Mutations in a nanobody against a Streptomyces pentapeptide repeat protein

Target, a Streptomyces pentapeptide repeat-containing protein (possibly one domain of it): MLDDVLFEGCKLDFTTFEKVRATGPVAFISCVLTEATFTDCDLSDAVFTDCTLRLTEFGAGRYRNTDFRENDLSQICGVANLAKVRIDPGQQSALAEALVNELDITIGDD

Starting nanobody: EVQLVESGGGLVQAGGSLRLSCVASGITFGDHAQAWYRQPPGNERDWVATIVRDRTFYADSVKGRFTVSRDNAKNTLYLQMNSLEPEDTATYYCWDHRNSIWGQGTLVTVSS

Folding the sequences together gives this model.
């Protein structure tokens, strides 16, 4: 259970967050989350900003109003689980790219 | 060209209050992440408070006494410091996460 917790500038590569519940303000700012995994978490209302999210897996869980603005989302995994999250308009194409890669969708023949 | 300039430091008696300001030029604070740090004499720089979006976070030693805020119209970060203690004596620094830039600091001295 996380309440009033800030991860600021943390190196969290390859870290597994399992059954974490955000019951108060939680933020990840300028963290490296390369290949980190969130499993069975409730990250509702959490903030991720200025993070490295390369191959970061957002598994089954709750993400209501989780704020992902100001991140490169093009290489995350688990896009289908991210119901009700908040992004900037400019991040739509990055989410689509992440989903295309995860589903191994072929675009064009060239 | 990009600068963070702190002000508002000074000498204050224990139990007193000060408000620090950090004015940005060349960048916009917006709703990005900014923080206050402090360096007591002869010690390492310690985290004090962070603001990101509309969320604020505080070190345990300052909770309930300090308040971080931001005025985007003035591009200014504030730290309201109440119930000051001699242990709060330090040089206070403004930090912007997005641009990884420090201010030059403003000295706060709390006397007994």

The site spans target strands carrying nonpolar Leu6, Val26, Ala27, Ile29 and Val47, along with Glu8. The adjoining loops supply Pro25, Arg69 and the acidic Asp4, Asp45, Asp50, Asp67 and Glu70. The nanobody meets this surface with its three CDR loops and part of its framework. Numbering is sequential along each chain and follows no antibody scheme, and all mutations are in the nanobody. Every structure and binding outcome here is computed, not measured.

1. The first candidate combines Ala35Val, Thr56Leu, Phe57Tyr and Arg98Leu: predicted binding is far worse than for the starting design. No reliable pose emerges. Of the replaced residues, only Phe57 has extensive contacts, lying against target residues 4 to 6 and 25 to 27, but its share of the loss cannot be separated.

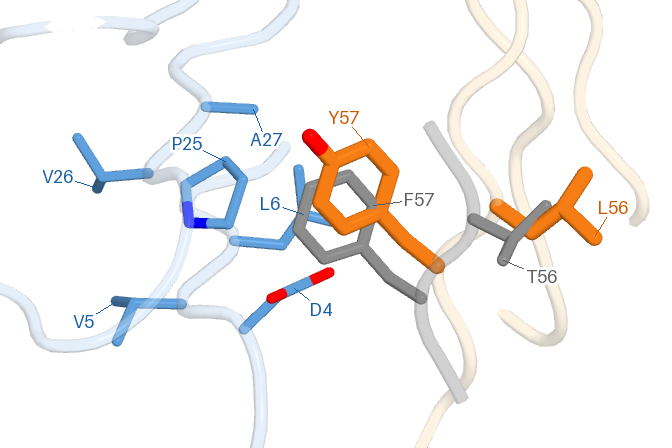
Phe57Tyr and Thr56Leu near target Leu6, Pro25 and Ala27, with old side chains gray, new ones orange and target residues blue. The close-ups each come from a single predicted structure, whose polar contacts are dashed; the discussion ignores those that don't recur across predictions.

2. Carrying Ala33Ser, Ala35Lys, Arg53Ser and Arg55Gln, the nanobody is expected to attach less firmly. Its placement is uncertain. Arg53 originally forms salt bridges with target Asp67 and Glu70, and Arg55 hydrogen-bonds to the backbone of target Asp45. Serine is too short and uncharged to replace those bridges, which may contribute.

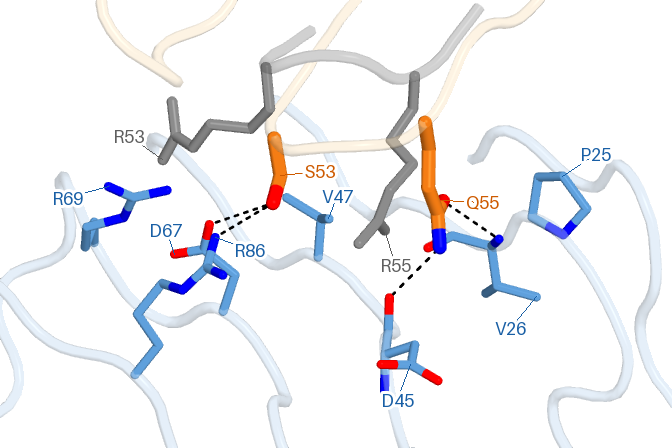
Arg53Ser and Arg55Gln near target Asp45, Val47, Asp67 and Arg69.

3. The model estimates that Ala33Gly diminishes binding. The CDR1 alanine packs against target Ile29, whereas glycine makes no lasting contact, and the salt bridge from nanobody Asp31 to target Arg69 also disappears. The methyl group may help seat the loop in this design.

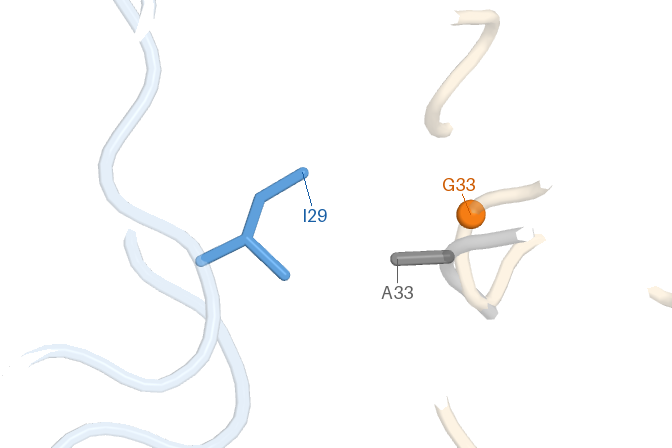
Ala33Gly beside target Ile29.

4. For Thr50Val, Val52Ile, Arg53Met and Phe57Leu, all in CDR2, the forecast is far worse binding. The complex cannot be modelled with confidence. Valine lacks the hydroxyl with which Thr50 bonds to target Glu8, methionine lacks the charge of Arg53, and leucine offers less surface than Phe57. Any of these could matter.

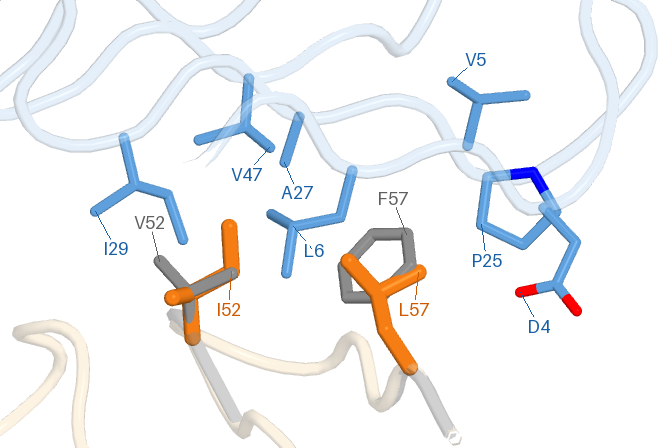
Phe57Leu and Val52Ile, laid onto the earlier pose, near target Leu6, Ala27 and Ile29.

5. With Val52Ile, Arg53Thr and Phe57Val, predicted binding worsens greatly. Again there is no dependable pose. Isoleucine enlarges the side chain resting on target Ile29, while the other mutations put short, branched residues in place of a long cation and a broad ring, probably sacrificing both reach and coverage.

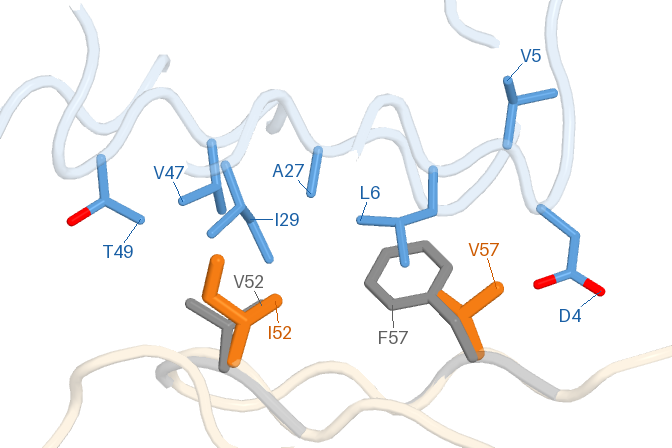
Phe57Val and Val52Ile, laid onto the earlier pose, near target Leu6, Ile29 and Val47.

6. Bearing Ala33Arg, Arg53Tyr and Arg55Pro, the nanobody is predicted to attach far less firmly. Its position is unresolved. Arginine may crowd target Ile29, tyrosine cannot form salt bridges, and proline constrains the CDR2 backbone. The starting design remains the best so far.

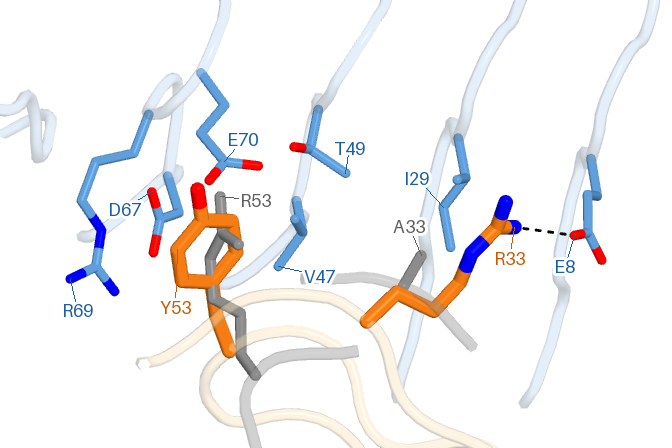
Arg53Tyr and Ala33Arg near target Ile29, Asp67 and Glu70.

7. The model estimates that Ala33Gly, Gln34Leu and Ser100Gln together boost binding. This candidate becomes the best design so far. Gly33 only grazes target Ile29 and Thr49, Leu34 makes no stable contact, and Gln100 brushes target Ser30. Nanobody Asp31 and His32 lose their bonds to target Arg69 and Glu70, while Arg55, His97 and Arg98 gain packing against target Pro25, Ser30 and Asp50, respectively. Since Ala33Gly alone is unfavorable, the gain presumably depends on one or both of its companions.

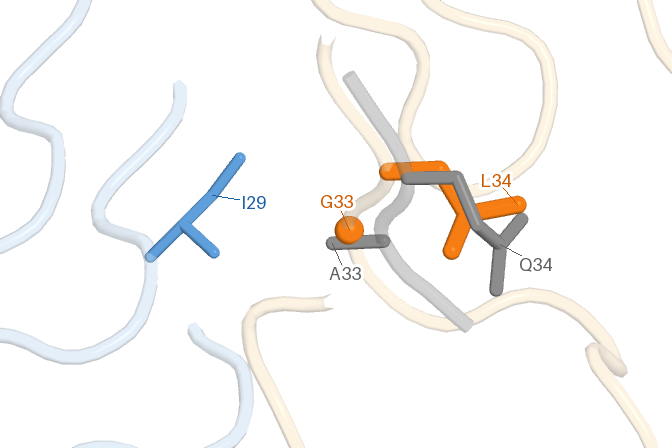
Ala33Gly and Gln34Leu with target Ile29.

8. For Arg55Leu, the likely result is better binding. The mutation is carried forward. Arginine packs against target Pro25 and hydrogen-bonds to the Asp45 backbone. Leucine gives up that bond, keeps Pro25 and adds target Val47. A compact hydrophobic side chain appears to suit these two nonpolar neighbors better than a charged one.

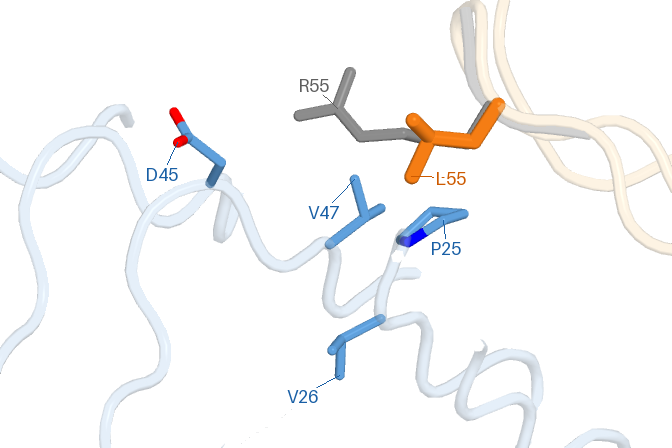
Arg55Leu near target Pro25, Asp45 and Val47.

9. Gly33Thr, Val52Pro, Arg53Ile and Phe57His come next: predicted binding falls far below that of the best design so far. No pose is convincing. The set removes the Arg53 charge, restricts the backbone beside it and puts a smaller, polar ring at position 57, so no single cause can be assigned.

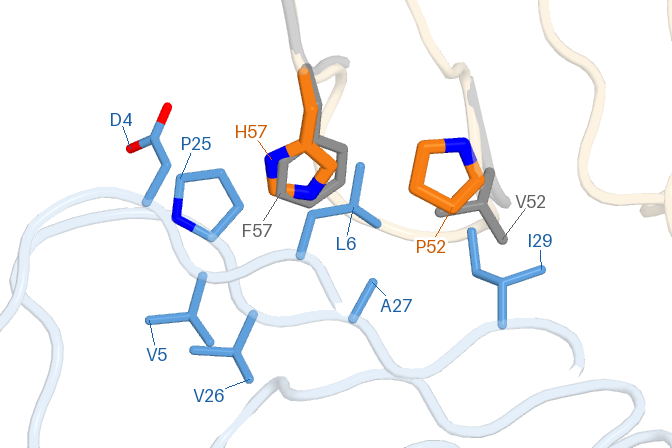
Phe57His and Val52Pro, laid onto the earlier pose, near target Leu6, Pro25 and Ile29.

10. Carrying Arg53Glu alone, the nanobody is expected to attach far less firmly. No trustworthy pose remains. Arginine packs against target Val47 and Arg69, bonds to the Arg69 backbone and pairs with Asp67 and Glu70. Glutamate would face those two acids with a like charge, and the nearby target Arg69 apparently does not compensate.

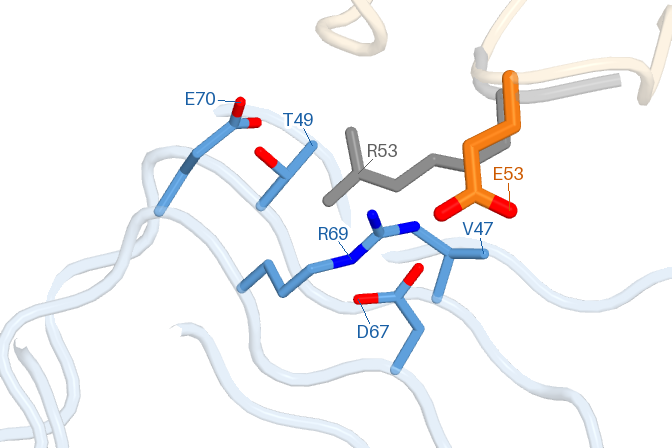
Arg53Glu, laid onto the earlier pose, near target Asp67, Arg69 and Glu70.

11. The model estimates that Gly33Pro, Arg53Tyr and Leu55Ser sharply diminish binding. Pro33 packs against target Ile29 and Thr49, and Tyr53 against Val47, Asp67 and Arg69, but the salt bridges at position 53 are gone. Ser55 loses hold of target Pro25 and Val47, and nanobody Trp47 and Thr50 lose hydrogen bonds to target Glu8. The new packing seems a poor exchange for these losses.

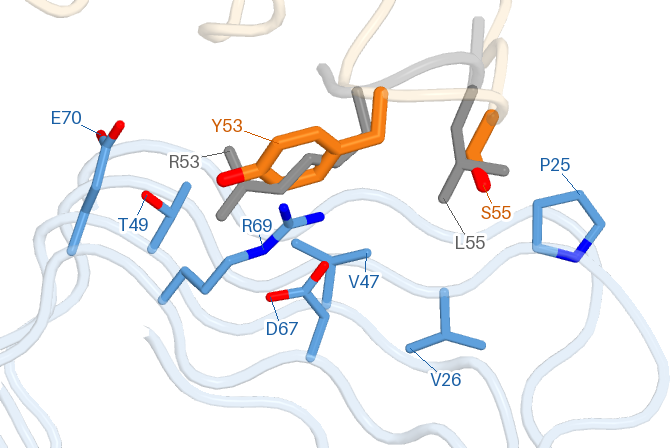
Arg53Tyr and Leu55Ser near target Pro25, Val47, Asp67 and Glu70.

12. For Phe57Tyr, the outlook is worse binding. Tyrosine keeps contact with target Asp4, Leu6 and Ala27, but trades packing against Pro25 for a hydrogen bond to its backbone. That bond may not repay the cost of taking a hydroxyl out of water onto a largely nonpolar patch.

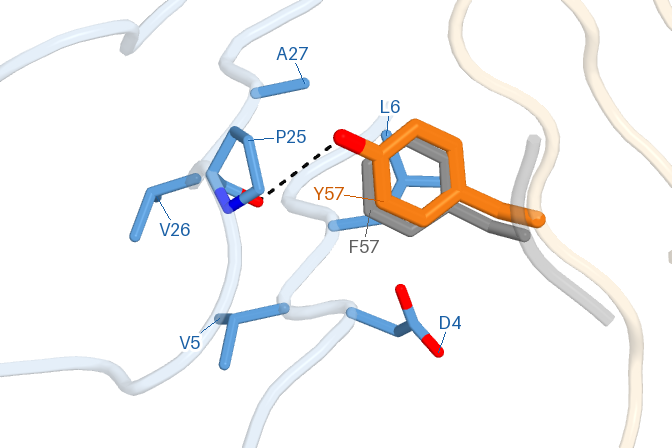
Phe57Tyr near target Leu6, Pro25 and Ala27.

13. With Thr28Ile, Phe29Leu, Ala35Gly and Asn99His, predicted binding improves. All are carried forward. None of the new residues steadily touches the target, and Gly35 gives up a faint contact with target Glu8. Nanobody Thr50 and Phe57 gain packing against target Leu6 and Val26, while Arg53 stops packing on target Arg69 and His97 leaves target Ser30. These contacts do not clearly explain the gain, which may arise from loop shape.

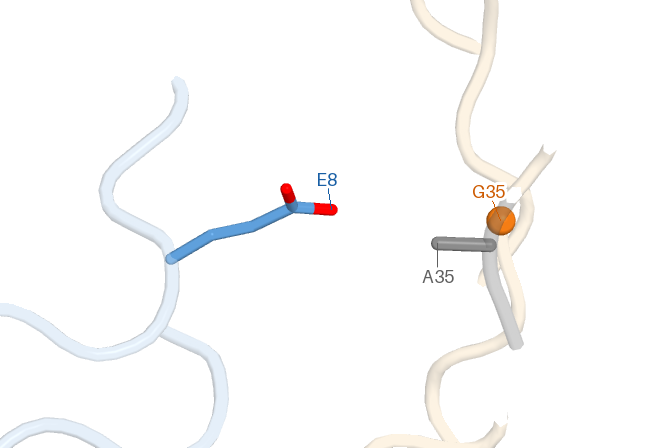
Ala35Gly beside target Glu8.

14. Given Asp31Ser, Phe57Trp and Gln100Ser, the nanobody is predicted to attach less firmly. Ser31 removes a like-charge approach to target Glu70, and Ser100 loses a light touch on target Ser30. Trp57 keeps the phenylalanine's contacts, adds packing on target Val5 and bonds to the Val5 and Pro25 backbones. However, nanobody Leu55 loses target Val47, so the larger ring may displace its neighbor, although its effect is not isolated.

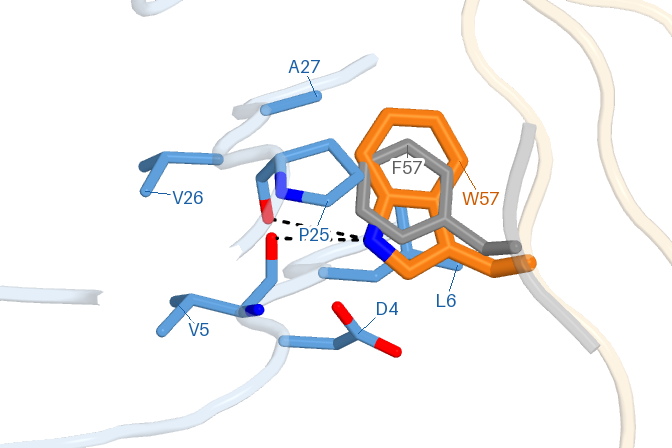
Phe57Trp near target Val5, Leu6 and Pro25.

15. The model estimates that Gly33Ser greatly diminishes binding. Serine packs against target Ile29, which glycine only skims, and a few contacts form elsewhere. Yet nanobody Tyr37 and Thr50 lose their hydrogen bonds to target Glu8, and His97 stops packing against it. The starting alanine coexists with those bonds, so the hydroxyl or the altered loop context may matter more than size alone.

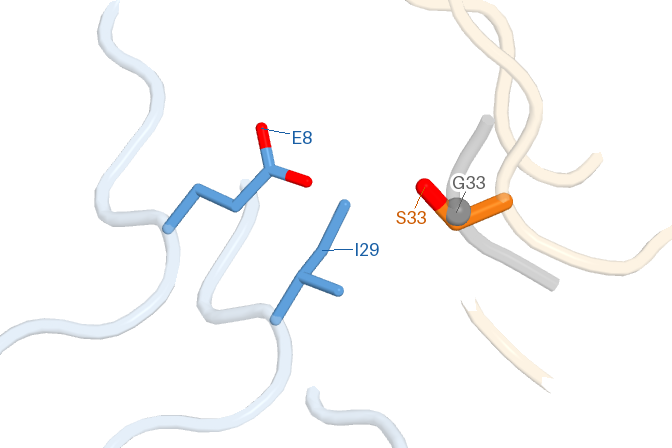
Gly33Ser near target Glu8 and Ile29.

16. For His32Gly, Gly35Ala and Gln100Lys, the prediction is weaker binding. Positions 32 and 35 touch the target only lightly, if at all, before or after. Lys100 forms a salt bridge with target Asp50, but nanobody Arg98 loses its own bridge to that residue and its packing against Asp50 and Glu70. The two CDR3 cations may be competing for one partner.

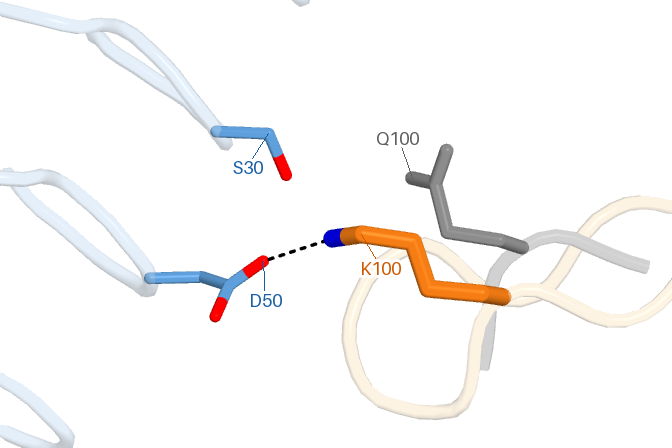
Gln100Lys near target Ser30 and Asp50.

17. Phe57Tyr is applied to the design from candidate 13: predicted binding worsens. Tyrosine again bonds to the backbone of target Pro25, this time losing packing against both Pro25 and Val26. The agreement with candidate 12 suggests that this patch prefers an unsubstituted phenyl ring.

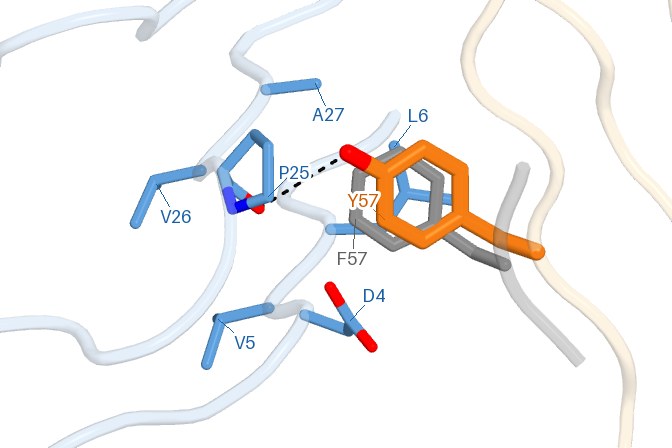
Phe57Tyr near target Pro25, Val26 and Ala27.

The best design overall is candidate 13, which carries Thr28Ile, Phe29Leu, Ala33Gly, Gln34Leu, Ala35Gly, Arg55Leu, Asn99His and Ser100Gln. It is predicted to bind far better than the starting design, with a confidently modelled interface.

Final nanobody: EVQLVESGGGLVQAGGSLRLSCVASGIILGDHGLGWYRQPPGNERDWVATIVRDLTFYADSVKGRFTVSRDNAKNTLYLQMNSLEPEDTATYYCWDHRHQIWGQGTLVTVSS

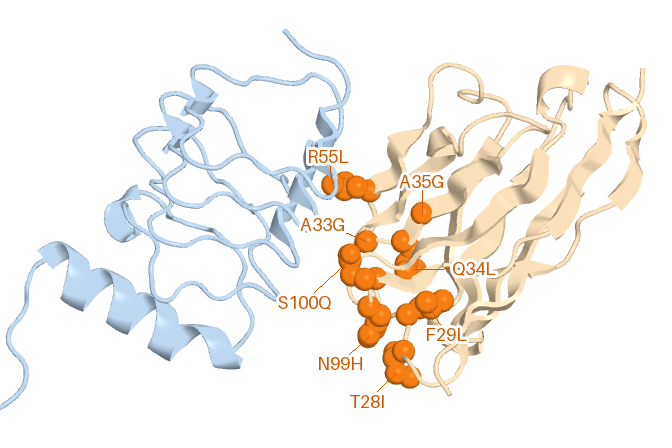
The final complex, with the target pale blue, the nanobody pale orange and side chains that differ from the start as orange spheres.

The predictions favor a binder that covers the target's nonpolar strands and brings positive charge to its acidic loops. CDR2 carries much of the interface, with Phe57 over target Leu6 and Pro25 to Ala27, hydrophobic Leu55 on Pro25 and Val47, and Val52 on Ile29. Nanobody Arg53 pairs with target Asp67 and Glu70, and every candidate that replaces it fares worse. Arg98 in CDR3 pairs with target Asp50 and Glu70. Nanobody Tyr37, Thr50 and His97 supply hydrogen bonds to target Glu8, while framework Trp47 rests on target Leu6.

The predictions disfavor an acid at nanobody position 53, tyrosine at 57 and, in the final design's context, serine at 33. They also caution against adding a contact at the expense of the bonds to target Glu8 or an existing salt bridge.